The target was a VCBS repeat-containing protein from Prevotellaceae. Its site spanned strands and loops, offering aromatic side chains, exposed backbone groups and several positive charges.

Target sequence: MKSLLLLILLILSGGARAQRFELENVSDSLSFLVLRTDSTVDKWRLHYPVYRFCTGDVDGNGVEDAMVGVINSTRFYKMRGRRLFIFKNKRGRVRPLWLGSRLGGILQDFRFVDGRIRSLETTLDGFYVVAEYVWQGFGMGFERFLVKKVGREEALEVFYR

Starting minibinder, 63 residues: MVEKLDKYVMDNRESIDPNYLRQLINYLEIIDEALEFGDDPEILSDAIEKLELVYEDYQRLIA

The predicted pose of the binder on its target:
Amino acid sequence: MKSLLLLILLILSGGARAQRFELENVSDSLSFLVLRTDSTVDKWRLHYPVYRFCTGDVDGNGVEDAMVGVINSTRFYKMRGRRLFIFKNKRGRVRPLWLGSRLGGILQDFRFVDGRIRSLETTLDGFYVVAEYVWQGFGMGFERFLVKKVGREEALEVFYR
Amino acid sequence: MVEKLDKYVMDNRESIDPNYLRQLINYLEIIDEALEFGDDPEILSDAIEKLELVYEDYQRLIA
Repeated sequence: MKSLLLLILLILSGGARAQRFELENVSDSLSFLVLRTDSTVDKWRLHYPVYRFCTGDVDGNGVEDAMVGVINSTRFYKMRGRRLFIFKNKRGRVRPLWLGSRLGGILQDFRFVDGRIRSLETTLDGFYVVAEYVWQGFGMGFERFLVKKVGREEALEVFYR
Repeated sequence: MVEKLDKYVMDNRESIDPNYLRQLINYLEIIDEALEFGDDPEILSDAIEKLELVYEDYQRLIA
């Protein structure tokens, strides 16, 4: 009786209900990354189209981070295209961890698999690459290719494996 | 141009030098975002500190 109620409360308070990150879509080119805790709400403005959202522990500190796929251009990456942004929860506040790059090639999509960011990329000459990146203190570092210079169907098979 | 830099990073991702370049660019991107929206000065100061640490780490590597 009371033991079941306690168990339900523990699950609710410790598990999925302690969810930190959500995506709030406002328009085609405006969203907010929302971080909710028991006592706070914090938002980060995403003034770009968003094509992907997921969460995971990217920097290995035991706290769930947010990964957001956006479409933009910047003064360092002028070709408009897909990028990966990563945000961390710092005491209930959204903080940028990685706002930088498309990773290696021309980014098409990404997944978070086994503590790694797996990328689906194209090359300038129209082939596909699937690669993996890990957090290395100050940023994403290339770890390995899973496949390189292959066709789309082989790349997708590996990407979703 | 920045376009040449972008191609260099794309062509050389397995090399250690492009990793440091991506890290430096990341903190410059964070600085740009912080300056444009100005929400929290700690974000800007942290990014500047991280940029300096990345540069120092790279210098130790090539020494």

The binder met this site mainly through helix 2, with help from helices 1 and 3 and the connecting loops. All structures and binding effects described here were computed, not measured. Each design was made from and compared with the current lead, initially the starting sequence.

## Design 1: N26→L and L53→F

N26→L with L53→F probably impaired binding severely. Binder N26, in helix 2, had hydrogen-bonded to the backbone of target L99, while L53 in helix 3 lay against target F138. The variant could not be placed reliably. Leucine's side chain cannot form hydrogen bonds, a plausible cost, but neither edit was tested alone.

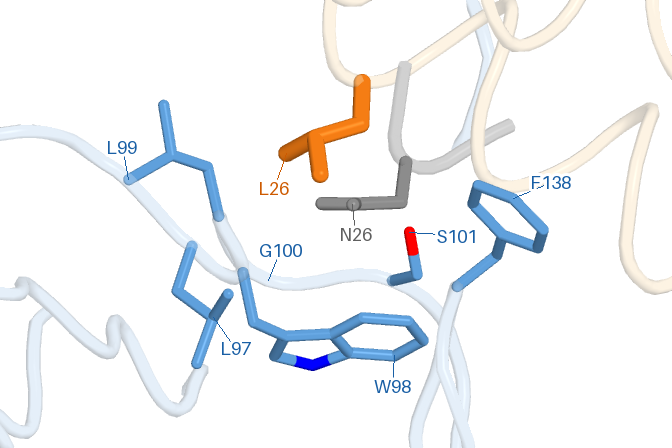
N26→L, with the old side chain gray, the new one orange and target residues, including L97, W98 and L99, blue. These views use one predicted model apiece and draw its polar contacts as dashes; the discussion ignores those that don't recur across predictions.

## Design 2: I43→Q

The predicted effect of I43→Q on affinity was detrimental. This helix 3 isoleucine had rested against target W44, R95 and P96. Glutamine lost the R95 contact, and binder E33 lost its hydrogen bond to target Y48. A polar amide probably suited this largely nonpolar patch less well.

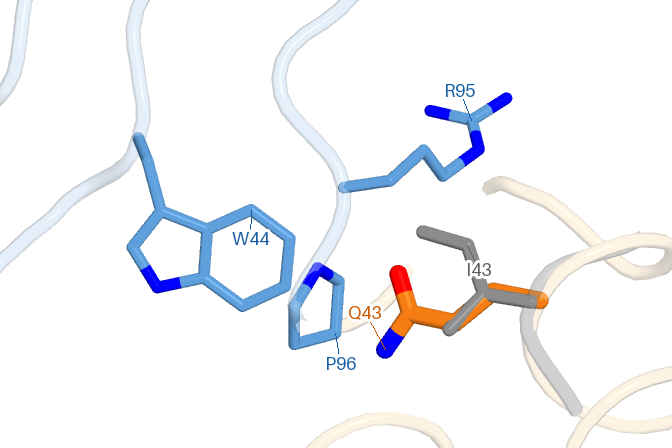
I43→Q beside target W44, R95 and P96.

## Design 3: Q23→W

Predicted binding of the target improved greatly after Q23→W. In helix 2, glutamine had contacted only target F138. Tryptophan also reached target W98, Q136 and G139 and hydrogen-bonded to the backbone of G139 and M140. Its indole, a broad ring with an NH donor, apparently suited both the aromatic surface and the exposed backbone. This became the current lead.

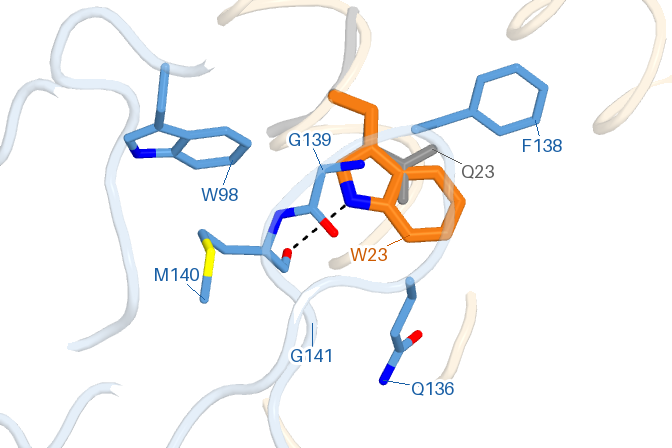
Q23→W among target W98, Q136, F138, G139 and M140.

## Design 4: R22→D and I30→T

R22→D and I30→T, within helix 2, disfavored modelled binding. Binder R22 had lain along target W98, R102 and L103, bonding to the backbone of the latter two. The shorter aspartate kept W98 but bonded to target Y77 and S101. Threonine retained isoleucine's contacts with target P96 and L99, though with less nonpolar surface to offer. Either edit could have been responsible.

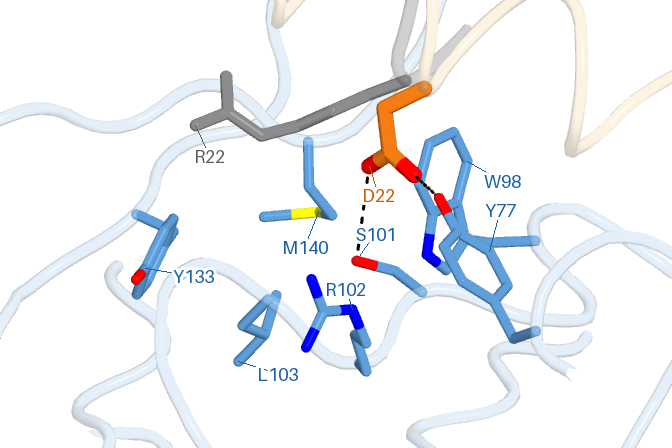
R22→D near target Y77, W98, S101, R102 and L103.

## Design 5: E29→R and D32→P

For E29→R with D32→P, the computed verdict was strongly unfavorable. In helix 2, E29 had hydrogen-bonded to target T74, and D32 had formed a salt bridge with target R75. No dependable binding arrangement emerged. Added positive charge near R75 and a proline straining the helix were both plausible causes.

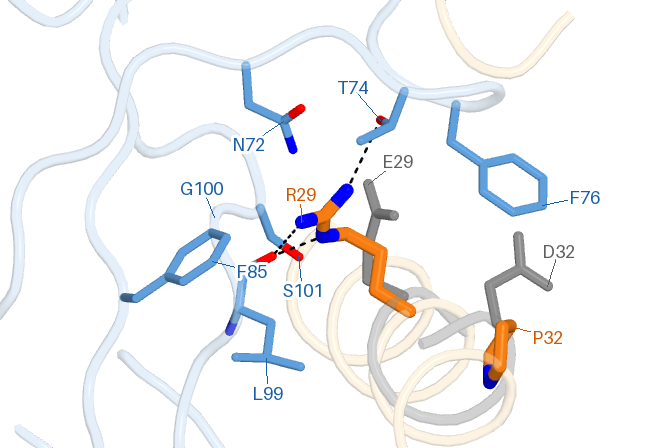
E29→R and D32→P with target T74, F76, L99 and S101.

## Design 6: W23→H and E33→D

W23→H with E33→D was predicted to impair binding. Both edits shrank helix 2 side chains. Histidine kept contact with target W98, F138 and G139 but lost Q136 and the G139 backbone bond. Aspartate still touched target L99 but lacked glutamate's hydrogen bonds to target H47 and Y48, suggesting that it was too short.

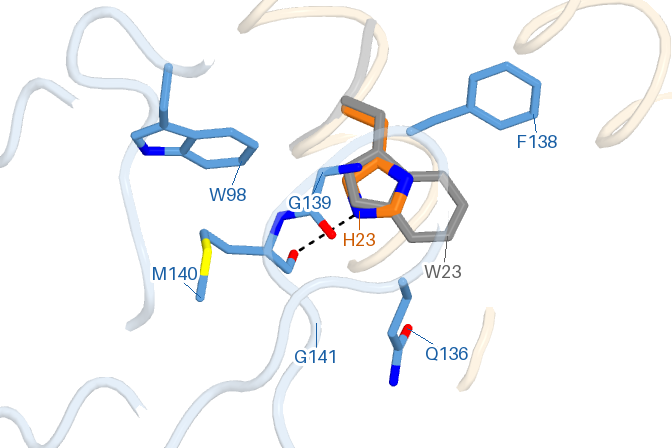
W23→H beside target W98, Q136, F138 and G139.

## Design 7: Y27→R and E29→R

The expected effect of Y27→R with E29→R on affinity was highly detrimental. In helix 2, Y27 had leaned on target F138 and bonded to its backbone, while E29 met target T74 and F76. The new complex was too uncertain to interpret. Two more arginines may have been poorly tolerated by a site already rich in positive charge.

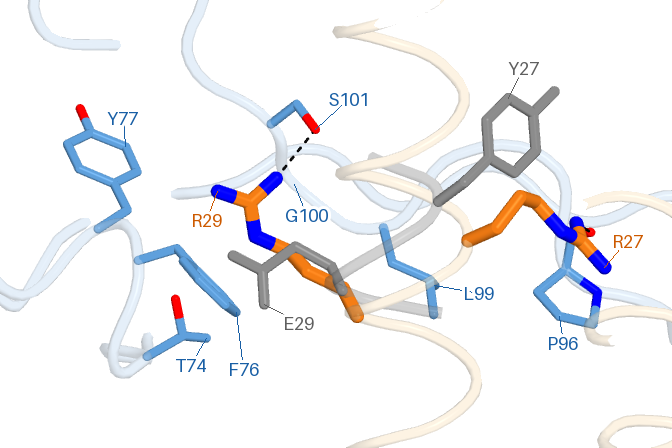
Y27→R and E29→R with target T74, F76, P96 and L99.

## Design 8: W23→H

Modelled binding deteriorated sharply after W23→H alone. Histidine again held the backbone bond to target M140 while losing the G139 bond and the Q136 contact, suggesting that the smaller ring could not replace the indole. The contacts did not explain why the drop was larger than with E33→D included.

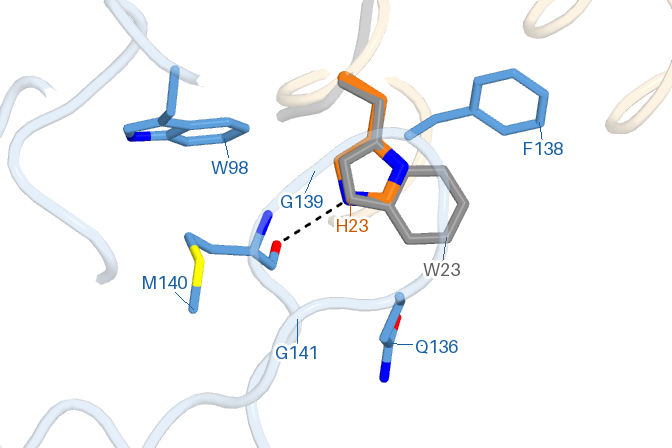
W23→H among target Q136, F138, G139 and M140.

## Design 9: V9→R

V9→R, within helix 1, was predicted to disfavor binding. Valine had only grazed target L103 and G104, and arginine found no lasting partner. Binder D6 stopped packing against target R102, and binder R22 lost its backbone bond to target S101, so the cost may have been indirect.

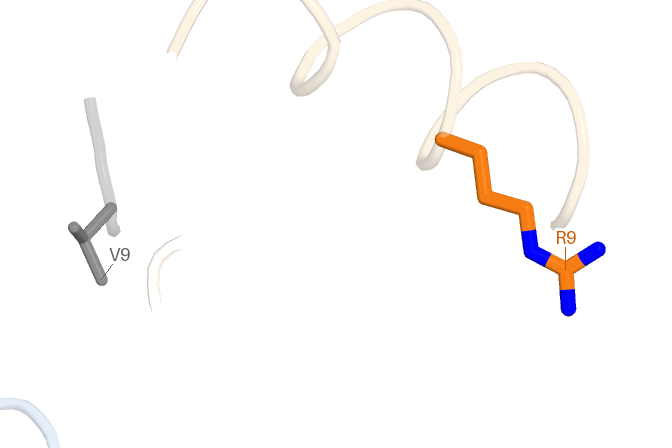
V9→R, with the old binder laid onto the new pose and no target residue close enough to draw.

## Design 10: E29→N and D32→P

For E29→N with D32→P, the predicted binding verdict was very unfavorable. Asparagine left target T74 and F76 for hydrogen bonds to target S101 and the L99 backbone. Proline touched target R75 but could not keep aspartate's salt bridge. Lacking a backbone NH, it may also have destabilized helix 2, although its effect was not isolated.

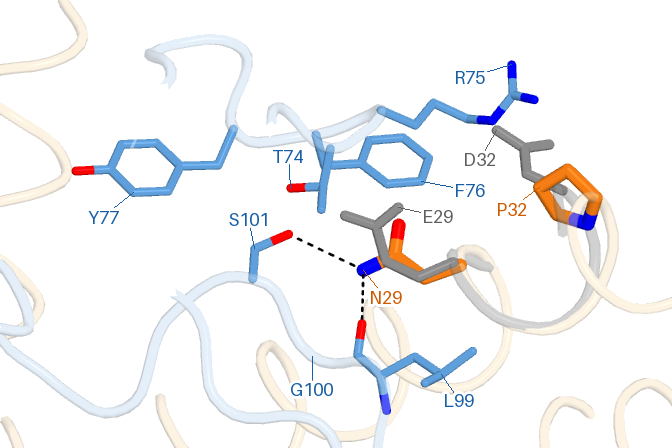
E29→N and D32→P near target T74, R75, F76, L99 and S101.

## Design 11: N26→F and I30→V

N26→F with I30→V probably weakened binding greatly. In the current lead, N26 bonded to the backbone of target L97 and L99, and I30 covered target P96 and L99. The variant had no trustworthy placement. A bulky ring unable to make those bonds may have fitted the strand poorly, and the smaller valine may have added to the loss.

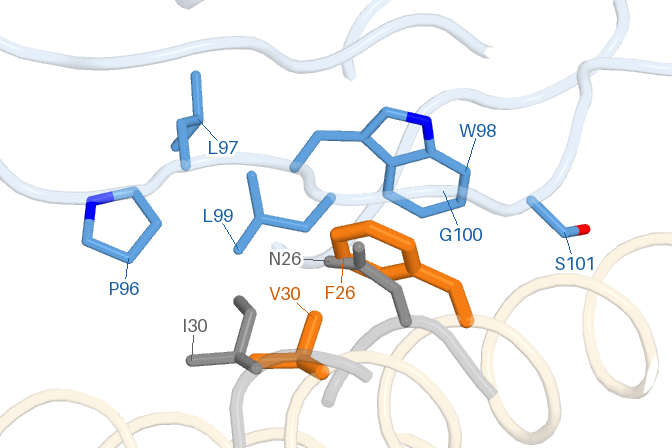
N26→F and I30→V beside target P96, L97, W98 and L99.

## Design 12: W23→R

The computed effect of W23→R on affinity was strongly detrimental. Arginine hydrogen-bonded to target Q136 and touched F138 and G139, but gave up tryptophan's contact with target W98 and its backbone bonds. A long, flexible side chain seemed a poor substitute for a broad, rigid ring.

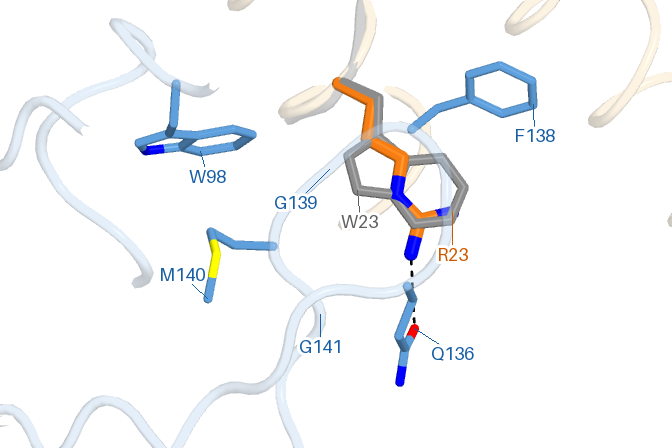
W23→R among target W98, Q136, F138 and G139.

## Design 13: R22→K and D32→S

Predicted binding deteriorated after R22→K with D32→S. Of arginine's network, lysine kept only the bond to the backbone of target L103. Serine replaced the salt bridge to target R75 with a hydrogen bond and packing. Losing either arginine's branched set of donors or aspartate's charge could have accounted for the result.

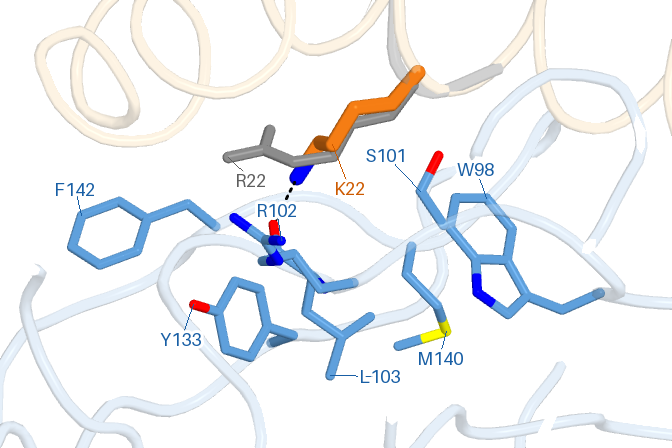
R22→K near target W98, S101, R102 and L103.

## Design 14: D39→L

D39→L, within the binder loop after helix 2, favored modelled binding. Aspartate had lacked a consistent partner, whereas leucine settled against target W44, plausibly burying nonpolar surface. Binder D6 also switched from target R102 to R75, and binder M10 and R13 met target F76. Those shifts had accompanied a loss in design 4, making the W44 contact the likelier explanation. This became the current lead, retaining W23.

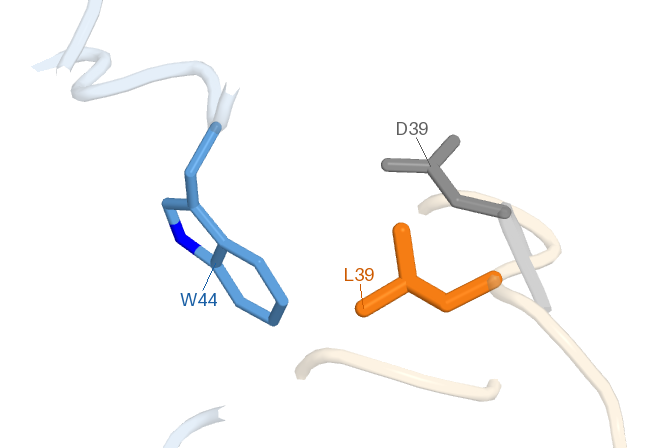
D39→L beside target W44.

## Design 15: D17→E and E29→D

For D17→E with E29→D, the computed verdict was favorable. Binder loop position 17 had no persistent target contact before or after. In helix 2, D29 lost glutamate's bond to target T74 and only brushed the surface, while binder R22 regained hydrogen bonds to target S101, R102 and L103. The shorter acid may have let the helix sit better, but neither edit could be credited alone. Both were carried into the current lead.

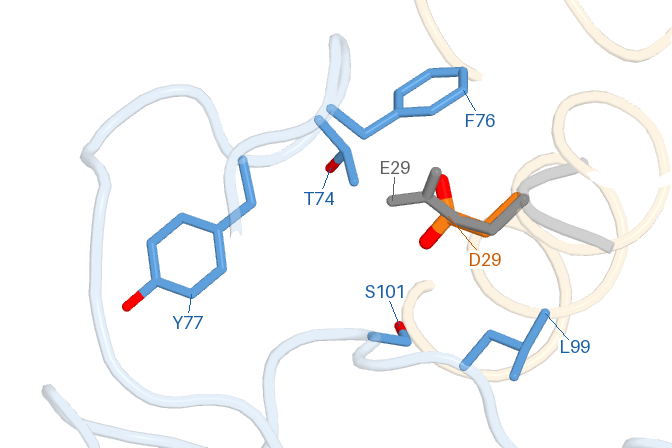
E29→D near target T74, F76, L99 and S101.

## Design 16: R13→P and N26→R

R13→P with N26→R was expected to impair binding severely. Binder loop residue 13 traded its bond to the backbone of target F76 for contact with target F145. Binder R26 kept the backbone bond to target L97, lost that to L99 and reached W135 and F138. The binder shifted as a whole, and the new contacts apparently failed to repay those lost.

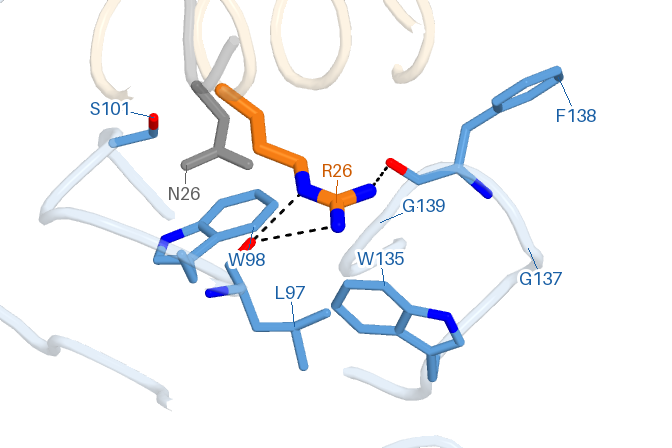
N26→R among target L97, W98, S101, W135 and F138.

## Design 17: W23→E

The predicted effect of W23→E on affinity was detrimental. Glutamate still touched target F138 and G139 but lost W98, Q136 and M140, including the backbone bond. It probably offered too little surface, and its carboxylate could not replace the indole as a hydrogen-bond donor.

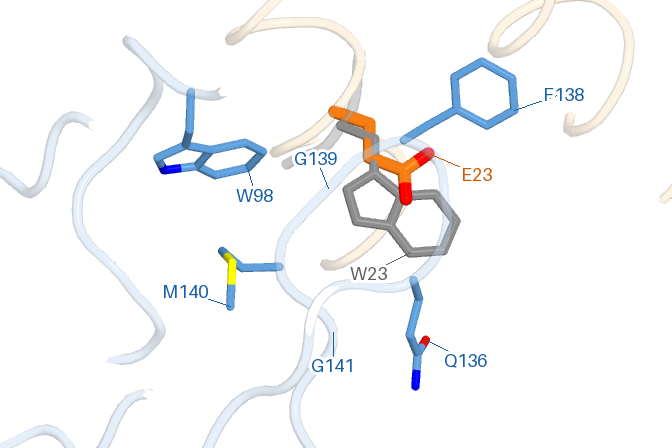
W23→E beside target W98, F138, G139 and M140.

## The overall best design

Design 15 ranked highest, with predicted binding far better than that of the start. It carried D17→E, Q23→W, E29→D and D39→L, and its interface was modelled with confidence.

Final sequence: MVEKLDKYVMDNRESIEPNYLRWLINYLDIIDEALEFGLDPEILSDAIEKLELVYEDYQRLIA

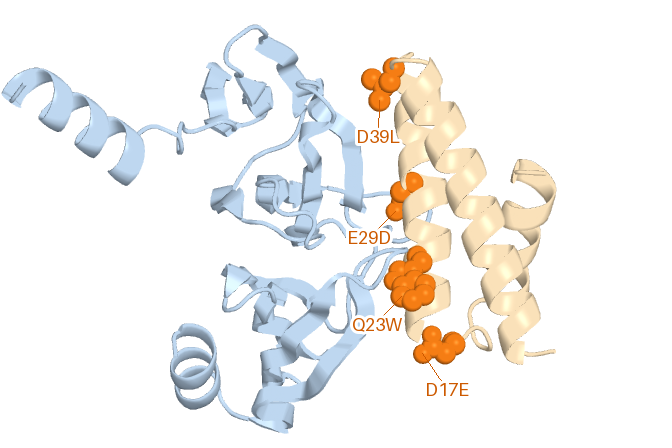
The whole final complex, with the target pale blue, the binder pale orange and side chains that differ from the start as orange spheres.

## What this target wanted from a binder

The predictions favored an interface carried by helix 2. The clearest preference was tryptophan at binder position 23, spanning target W98 and the F138 loop while bonding to backbone. Glutamine, histidine, arginine and glutamate all fared worse there. Single edits also supported nonpolar side chains at binder positions 39 and 43, against target W44, and valine over arginine at position 9.

Evidence from paired edits was less direct. It favored keeping binder R22, N26 and Y27 for hydrogen bonds to the target backbone, I30 for nonpolar packing, D32 opposite target R75, and E33 within reach of target Y48. The best design also kept an acid, the shorter aspartate, at position 29. The predictions argued against combinations that put proline in helix 2, arginine at 27 or 29, or a nonpolar or bulky side chain in place of N26.